A proline, the first of two in a row on a loop near the end of the chain, sits at the heart of this site on a sugar transporter from Saprospiraceae bacterium. The design facing it is an 82-residue minibinder. All structures and all shifts in binding described here are computational predictions, and none has been checked by experiment.

Target sequence: MSKILIFCFASVLSFFSNAQNNAPLDPVKWFYVAQKTADGEYNLLITANIEKKWNIYSQYLPSNDGPVATTFSFEKDNIAELVGKTTEDGHKKEGFDEMFGMNVVKFTDKVVFTQKVKVKKGTKSIKGVVNYMCCDSEMCLPPKDVSFEILL

Starting binder: EKKPINVEEYDNGKIQYSAVQQGDIVKALMLADNIDSKEEFEKLAREKFEEIAKEYNLKLVKEKIAGIKDGFYQAFMKYKIQ

Predicted complex (target, then binder):
């Protein structure tokens, strides 16, 4: 006899039924390191490791009409200067995105964002927030903030 | 000075909502599970976007609703700051 036992995918149920204590789905993991380039000068390297099927979006999209672009906010208390724009190095995909009906620039697998900074004397860390939106071929997750502190 | 709009809301086991300002635009995504119909989701989504639009003096300029699977819906919303 064929069972009426309907297997619901446990991952979906866990995602919504367990939103209290455990973030049910977190396909992007963030890592941070500072590299000293000169006295009082550093490159801040901010890495996103992205699970299969998922992507995040470039900071620099061709229009404001599409997905939520990745953005960085650095606390200014210890920063004398943000030098240039934050650069992007990773597995880039460019093209038409049917969900948003436009061409986008997105990253899969891994992307490293690099921001050069000049810091104030005696600075030991730089704090900030990354805001990002991730999507797979079917859905997006709501944009979220991840706070960070990068040791110098 | 005024801070950029950034809203996150979670309604245990049913609704997730996040809205973020990028320039003069606010973009939001709503996810909902265990929703009985598309019509019910559309009502919840419109109630949320009206609430946020009123609170932050925004004009809704675009909305896209998708059914992901049975009982599970997504809405993407774009607002212009007034």
């Amino acid at each position: 006899m064929s069972k009426i036992l309907i297997f619901c995918f446990a991952s979906v149920l866990s995602f919504f039924s367990n939103a209290q204590n455990n973030a049910p789905l977190d396909p992007v993991k963030w890592f941070y390191v500072a590299q000293k380039t000169a006295d009082g000068e550093y490159n801040l390297l901010i890495t996103a490791n992205i699970e299969k099927k998922w992507n995040i979006y470039s900071q620099y999209l061709p229009s404001n009409d599409g997905p939520v672009a990745t953005t960085f906010s650095f606390e200014k208390d210890n920063i004398a200067e943000l030098v240039g724009k934050t650069t992007e190095d990773g597995h880039k995909k460019e093209g038409f995105d049917e969900m948003f009906g436009m061409n986008v620039v997105k990253f899969t697998d891994k992307v490293v964002f690099t921001q050069k900074v000049k810091v104030k004397k005696g600075t030991k860390s730089i704090k900030g927030v990354v805001n990002y939106m991730c999507c797979d071929s079917e859905m997006c997750l709501p944009p979220k903030d991840v706070s960070f502190e990068i040791l110098l | 000075e005024k801070k950029p709009i950034n809203v996150e809301e979670y309604d245990n086991g049913k609704i997730q909502y996040s809205a973020v300002q990028q320039g003069d635009i606010v973009k939001a995504l709503m996810l909902a599970d265990n929703i009985d119909s598309k019509e019910e989701f559309e009502k919840l989504a419109r109630e949320k976007f009206e609430e946020i639009a009123k609170e932050y003096n925004l004009k809704l300029v675009k909305e896209k609703i998708a059914g992901i699977k049975d009982g599970f819906y997504q809405a993407f919303m774009k607002y212009k700051i007034q």

That proline is the target's P142, in a largely nonpolar stretch from M139 to P143. A second target loop runs from N64 to A69, and the binder lays its strands across both. Each candidate is made from the parent, meaning the best design so far, and is compared with it.

What does K27N/I68S/F76L do, spread over binder strands 3, 4 and 5?

Result: The candidate is expected to be a much weaker binder. In the parent, K27 hydrogen bonds to the backbone of target N64, G66 and P67, while I68 and F76 rest against target M99's neighbor F100 or, in the case of I68, M139. Smaller side chains may fall short of these partners, but no reliable complex emerges to show which loss matters.

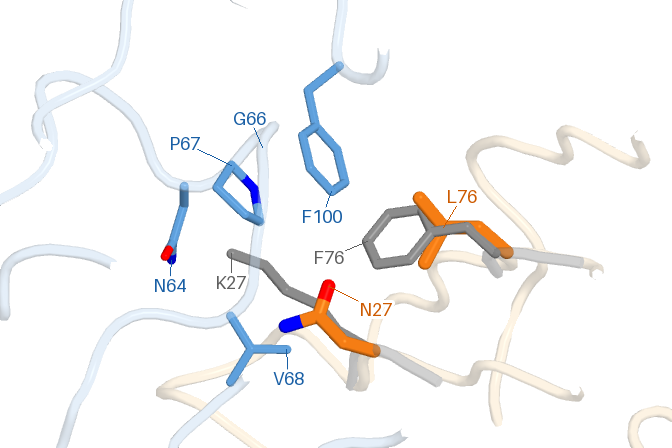
K27N and F76L near target N64, G66, P67, V68 and F100, with old side chains gray, new ones orange and target residues blue. Throughout, dashed lines are the polar contacts of just the one model drawn; only those that persist from model to model count as bonds in the text.

How does K27R/L31W/K69I fare, on binder strands 3 and 4?

Result: It underperforms badly in silico, with no dependable binding arrangement. Arginine keeps the charge of binder K27 but changes its hydrogen-bonding geometry. Tryptophan may crowd the spot where binder L31 meets target F15, M139, L141 and P142. The effects of the three replacements cannot be separated.

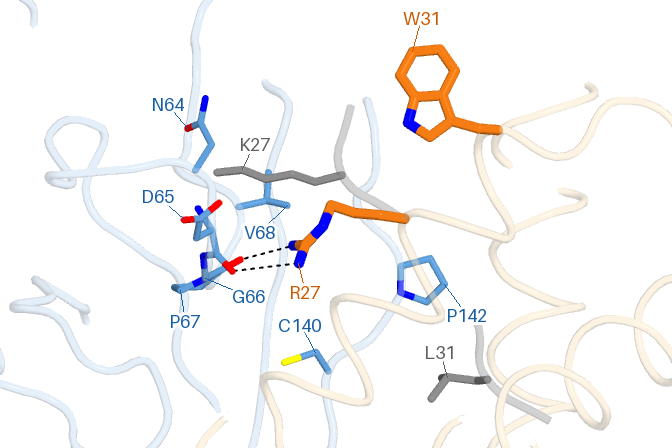
K27R and L31W with target N64 to V68, C140 and P142.

What happens with K69M alone, on binder strand 4?

Result: A far weaker binder is expected. Binder K69 has no consistent contact with the target, yet swapping its charge for an oily side chain leaves the model unable to place the binder with confidence. The contacts do not explain this.

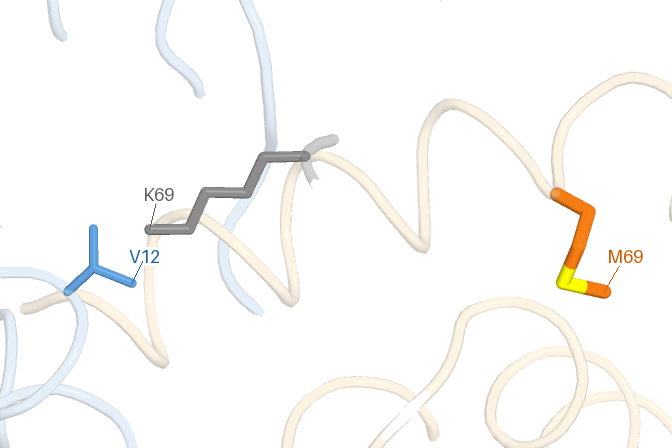
K69M shown with target V12.

What comes of Q22I/K64M/F72W, on binder strands 2, 4 and 5?

Result: This candidate greatly underperforms the parent in silico, and its placement is uncertain. Binder Q22 and K64 hydrogen bond to the backbone of target A69 and M99 respectively, which isoleucine and methionine side chains cannot do. Tryptophan also adds bulk where binder F72 touches target F16 and M139. Any of these could contribute.

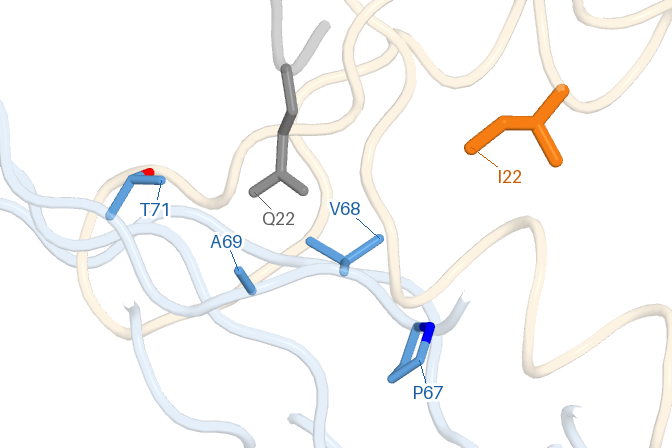
Q22I beside target P67, V68, A69 and T71.

How does the binder respond to N6D/E8Q/V20N, in its opening loop and first two strands?

Result: It is expected to be a much weaker binder, and no trustworthy complex is found. E8Q removes a negative charge near target D145, but N6D adds one where the parent hydrogen bonds to that aspartate. V20N puts a polar group against target V68 and P143, plausibly a poor match, though its share is unknown.

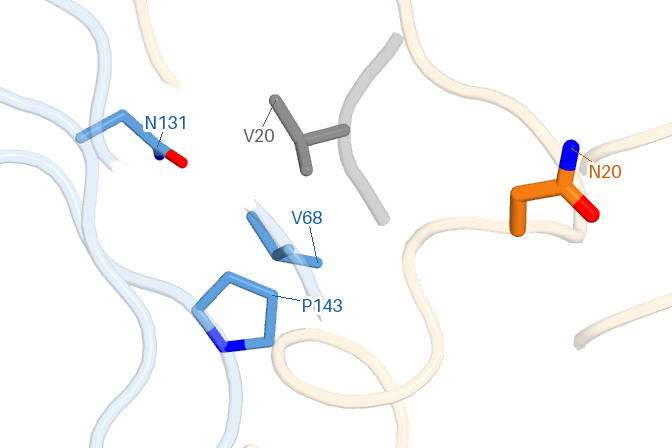
V20N among target V68, N131 and P143.

What does Q22W do by itself, on binder strand 2?

Result: In silico, it underperforms by a wide margin. The parent's glutamine lies against target V68 and A69 and hydrogen bonds to the A69 backbone. With tryptophan, the model settles on no convincing arrangement, suggesting that a large ring cannot substitute for a slender amide here.

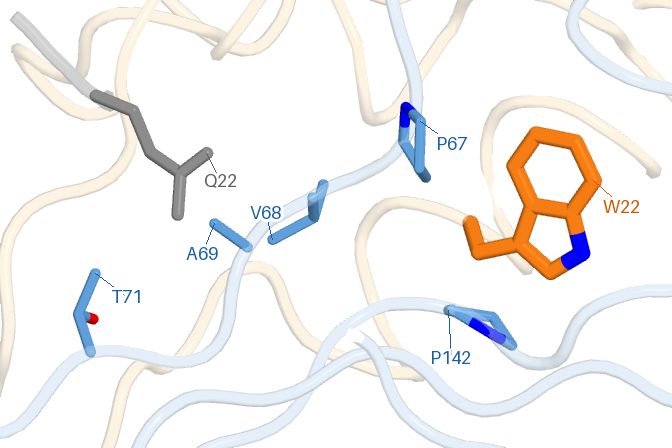
Q22W with target P67, V68, A69, T71 and P142.

What follows from L29I, on binder strand 3?

Result: The candidate is expected to be a stronger binder and becomes the parent. Leucine touches target C140 and P142, whereas isoleucine reaches M133, P142 and P143. As the binder shifts, its Q74 gains packing against target C140 and its L31 loses target L141. Isoleucine branches close to the backbone, which suits strands and may fit the proline pair better.

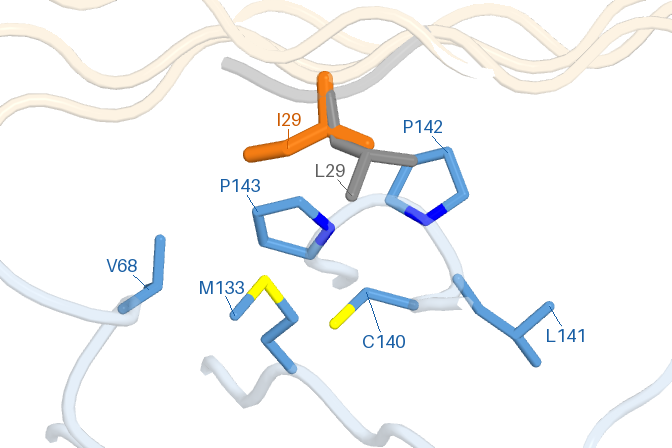
L29I with target V68, M133 and C140 to P143.

How does K2T fare, near the binder's N-terminus?

Result: It performs about level with the parent in silico and is not kept. Where lysine has no lasting contact, threonine hydrogen bonds to target T71 and touches T71 and N131. However, the binder moves, losing the bond from its N6 to target D145 and the packing of its S18 on target P143. Gains and losses appear to cancel.

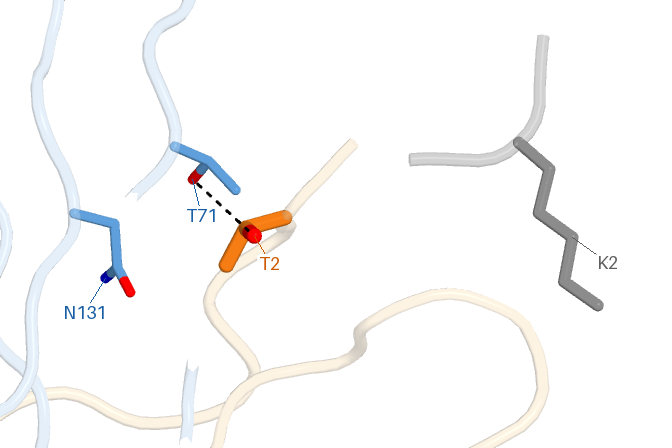
K2T next to target T71 and N131.

What is the effect of A66K, on binder strand 4?

Result: It outperforms the parent in silico and is carried forward. Alanine makes no regular contact, but lysine hydrogen bonds to the backbone of target E138 as the binder repositions. Its long reach probably adds an anchor beside the nonpolar stretch.

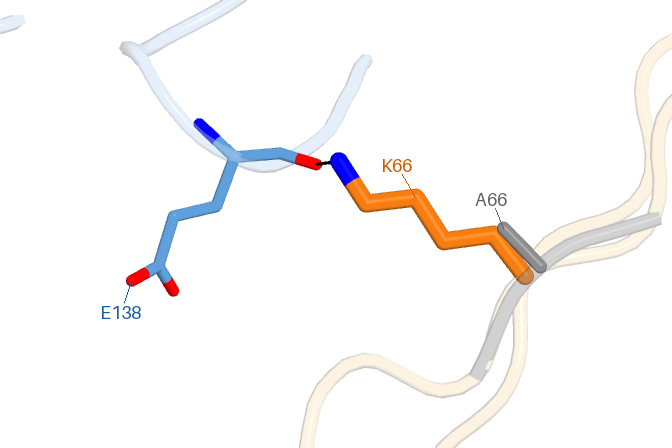
A66K and target E138.

What does K78N change, on binder strand 5?

Result: Expected binding stays much the same, so the parent stands. A salt bridge to target D65 gives way to a hydrogen bond with its backbone. In the shifted complex, binder K62 also bonds to that backbone, and binder F76 trades target M133 for M99 and C140. These adjustments may offset the lost charge pair.

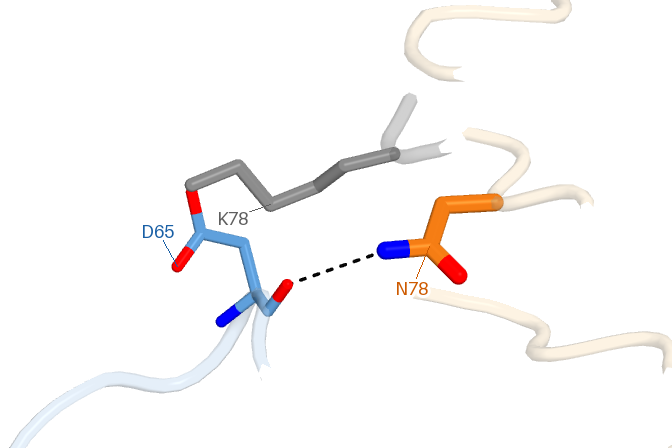
K78N and target D65.

What comes of K14D, in the loop before binder strand 2?

Result: A stronger binder is expected, and this becomes the new parent. Neither lysine nor aspartate holds a steady contact with the target. The charge reverses and the binder shifts, but no direct interaction accounts for the gain.

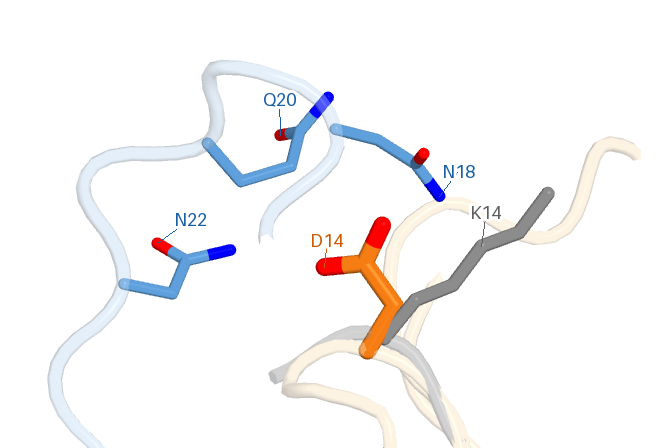
K14D shown with target N18, Q20 and N22.

How does P4K/N12D/F76R fare, in the binder's loops and strand 5?

Result: The candidate outperforms in silico, and all three replacements are kept. Binder position 4 only grazes target D145 before and after, and position 12 stays out of steady contact. F76 lies against target F100 and M133, while arginine lies against M99 and F100. Binder K78 gains packing and a backbone hydrogen bond at target D65, and binder K64 loses its bond to target M99. The contact changes cluster around strand 5, but no single replacement can be credited.

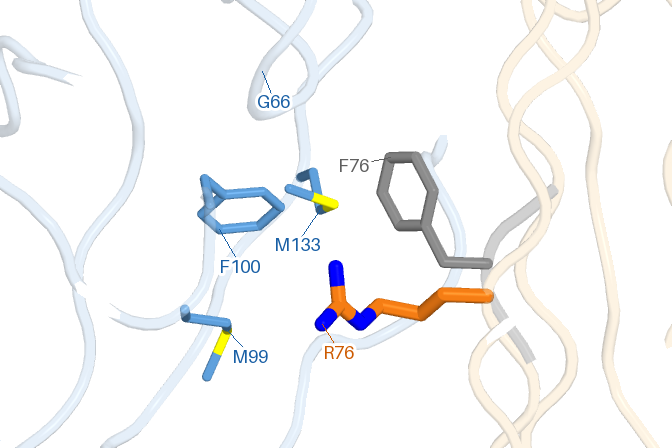
F76R with target G66, M99, F100 and M133.

What happens with K3E/N6K/K27R, in the binder's opening loop and strand 3?

Result: It is expected to be a far weaker binder, with no credible docking position. Binder K3 only brushes the target, but N6 now hydrogen bonds to target N131, P143 and D145, and K27 holds the backbone of target N64, G66 and P67. Either grip may be disturbed. K27R again accompanies a large drop, though again alongside other replacements.

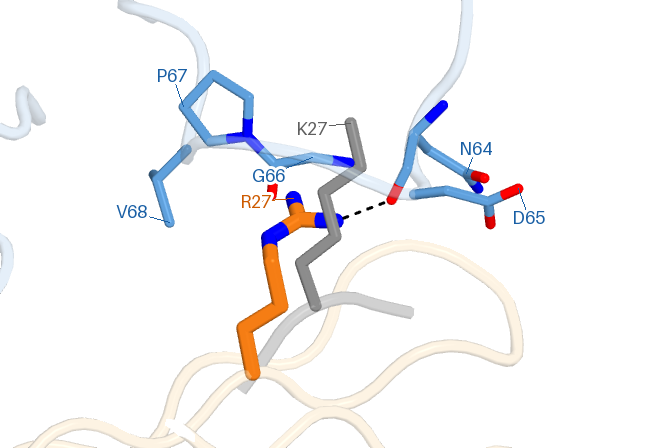
K27R beside target N64 to V68.

What does I29F do, on binder strand 3?

Result: It underperforms sharply in silico. Phenylalanine keeps target M133, P142 and P143 but exchanges L141 for V68. Elsewhere, binder S18 loses its packing on target P143, and binder Q22 and K78 lose hydrogen bonds to target N64 and D65. The ring seems to unsettle its neighbors, so with leucine also trailing isoleucine, shape probably counts for more than size.

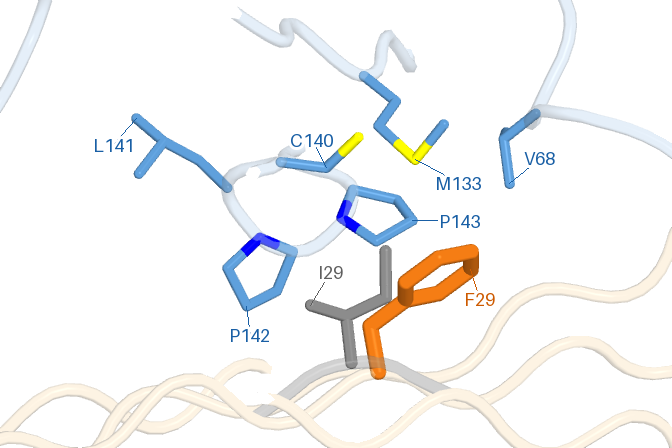
I29F with target V68, M133 and C140 to P143.

How does N6Y fare, in the binder's opening loop?

Result: In silico it roughly matches the parent, which is retained. Tyrosine gives up the hydrogen bond to target N131, but bonds to the backbone of P143 and D145 and lies along K144 and D145. The shift also takes binder E9 away from the like charge of target D145. The exchange appears even.

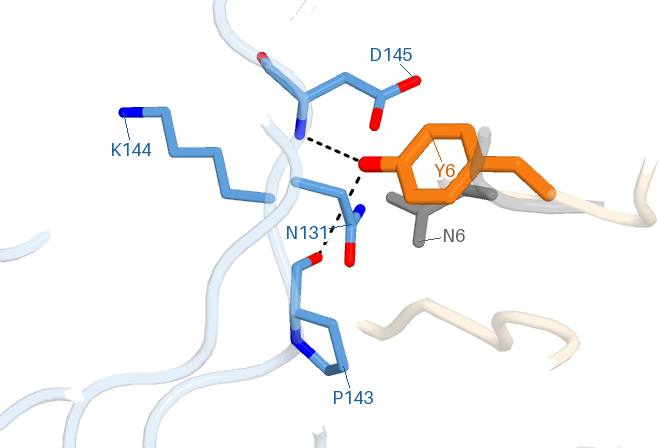
N6Y among target N131, P143, K144 and D145.

What follows from G13E/Y17H/L31E, in a binder loop and strands 2 and 3?

Result: The candidate is expected to be a much weaker binder, and it cannot be placed reliably. Binder G13 and Y17 scarcely reach the target, whereas L31 nestles against target M139, L141 and P142. A charge on that oily patch is a plausible cause, although L31E is not tested alone.

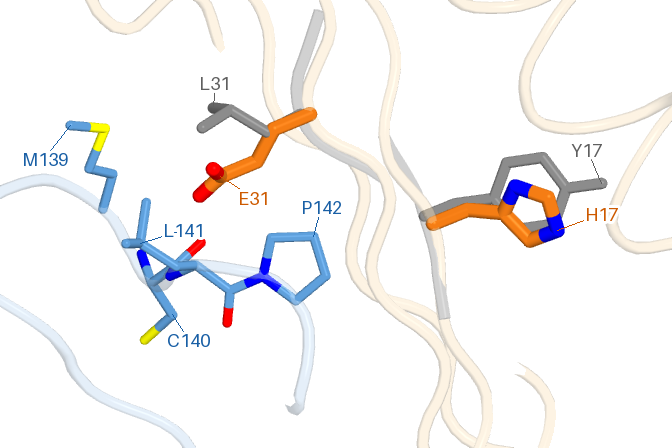
L31E and Y17H with target M139 to P142.

What is the effect of K2M/Q22L/I68A, in the binder's opening loop and strands 2 and 4?

Result: It underperforms heavily in silico and yields no well-defined complex. In this parent, binder K2 touches target S147 and binder I68 touches target M139, which alanine may be too short to reach. Leucine cannot make the side-chain hydrogen bond from binder Q22 to target A69. That fits the earlier results at position 22 without singling it out.

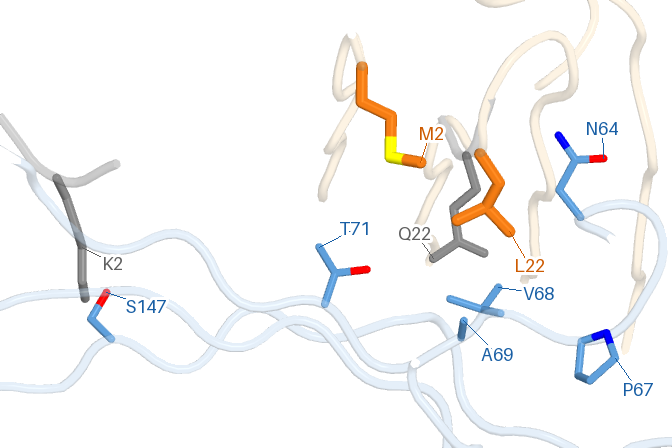
Q22L and K2M with target N64, P67, V68, A69, T71 and S147.

What does S18D do, on binder strand 2?

Result: A considerably weaker binder is expected. Serine sits against target P143 and hydrogen bonds to its backbone, while aspartate hardly touches P142 or P143. A charged carboxylate cannot donate a hydrogen bond to a backbone carbonyl, which likely explains the loss. Moving binder E9 away from target D145 does not compensate.

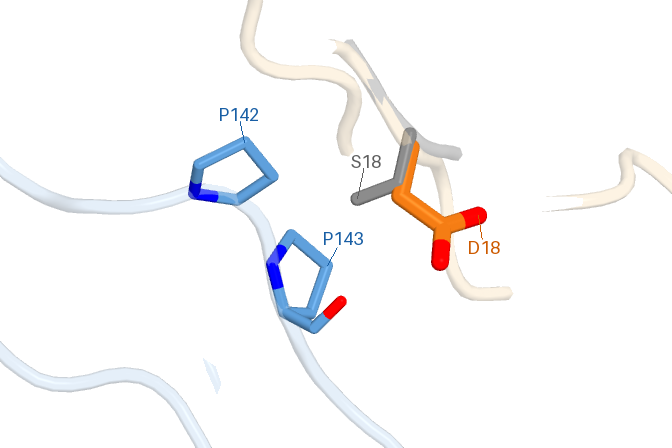
S18D beside target P142 and P143.

The best design carries P4K/N12D/K14D/L29I/A66K/F76R. It far outperforms the starting binder in silico, and its interface is predicted with confidence.

Final binder: EKKKINVEEYDDGDIQYSAVQQGDIVKAIMLADNIDSKEEFEKLAREKFEEIAKEYNLKLVKEKIKGIKDGFYQARMKYKIQ

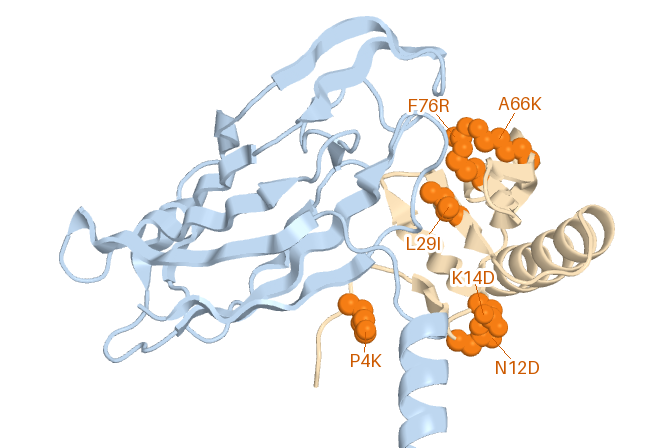
The final complex, with the target pale blue, the binder pale orange and side chains that differ from the start as orange spheres.

The predictions favor a closely fitted nonpolar center over target M139 to P143. Isoleucine does best of the residues tried at binder position 29, with binder V20, L31 and I68 supplying the packing around it. Binder position 18 appears to need a small hydrogen-bond donor for the backbone of target P143.

Around that center, the predictions favor polar side chains that reach the target's backbone: binder Q22 and K27 at the N64 to A69 loop, Q74 at C140, and K66 at E138. Binder R76 covers target M99 and F100. There is some latitude at the edges, where binder position 2 accepts threonine, 6 accepts tyrosine and 78 accepts asparagine.

The clearest things to avoid are large rings at binder positions 22 and 29, aspartate at 18 and methionine at 69. Changing binder V20, K27, L31 or I68 also looks risky, though that evidence comes only from combined replacements. Positions out of direct contact still deserve attention, since binder K14D and K69M move predicted binding in opposite directions.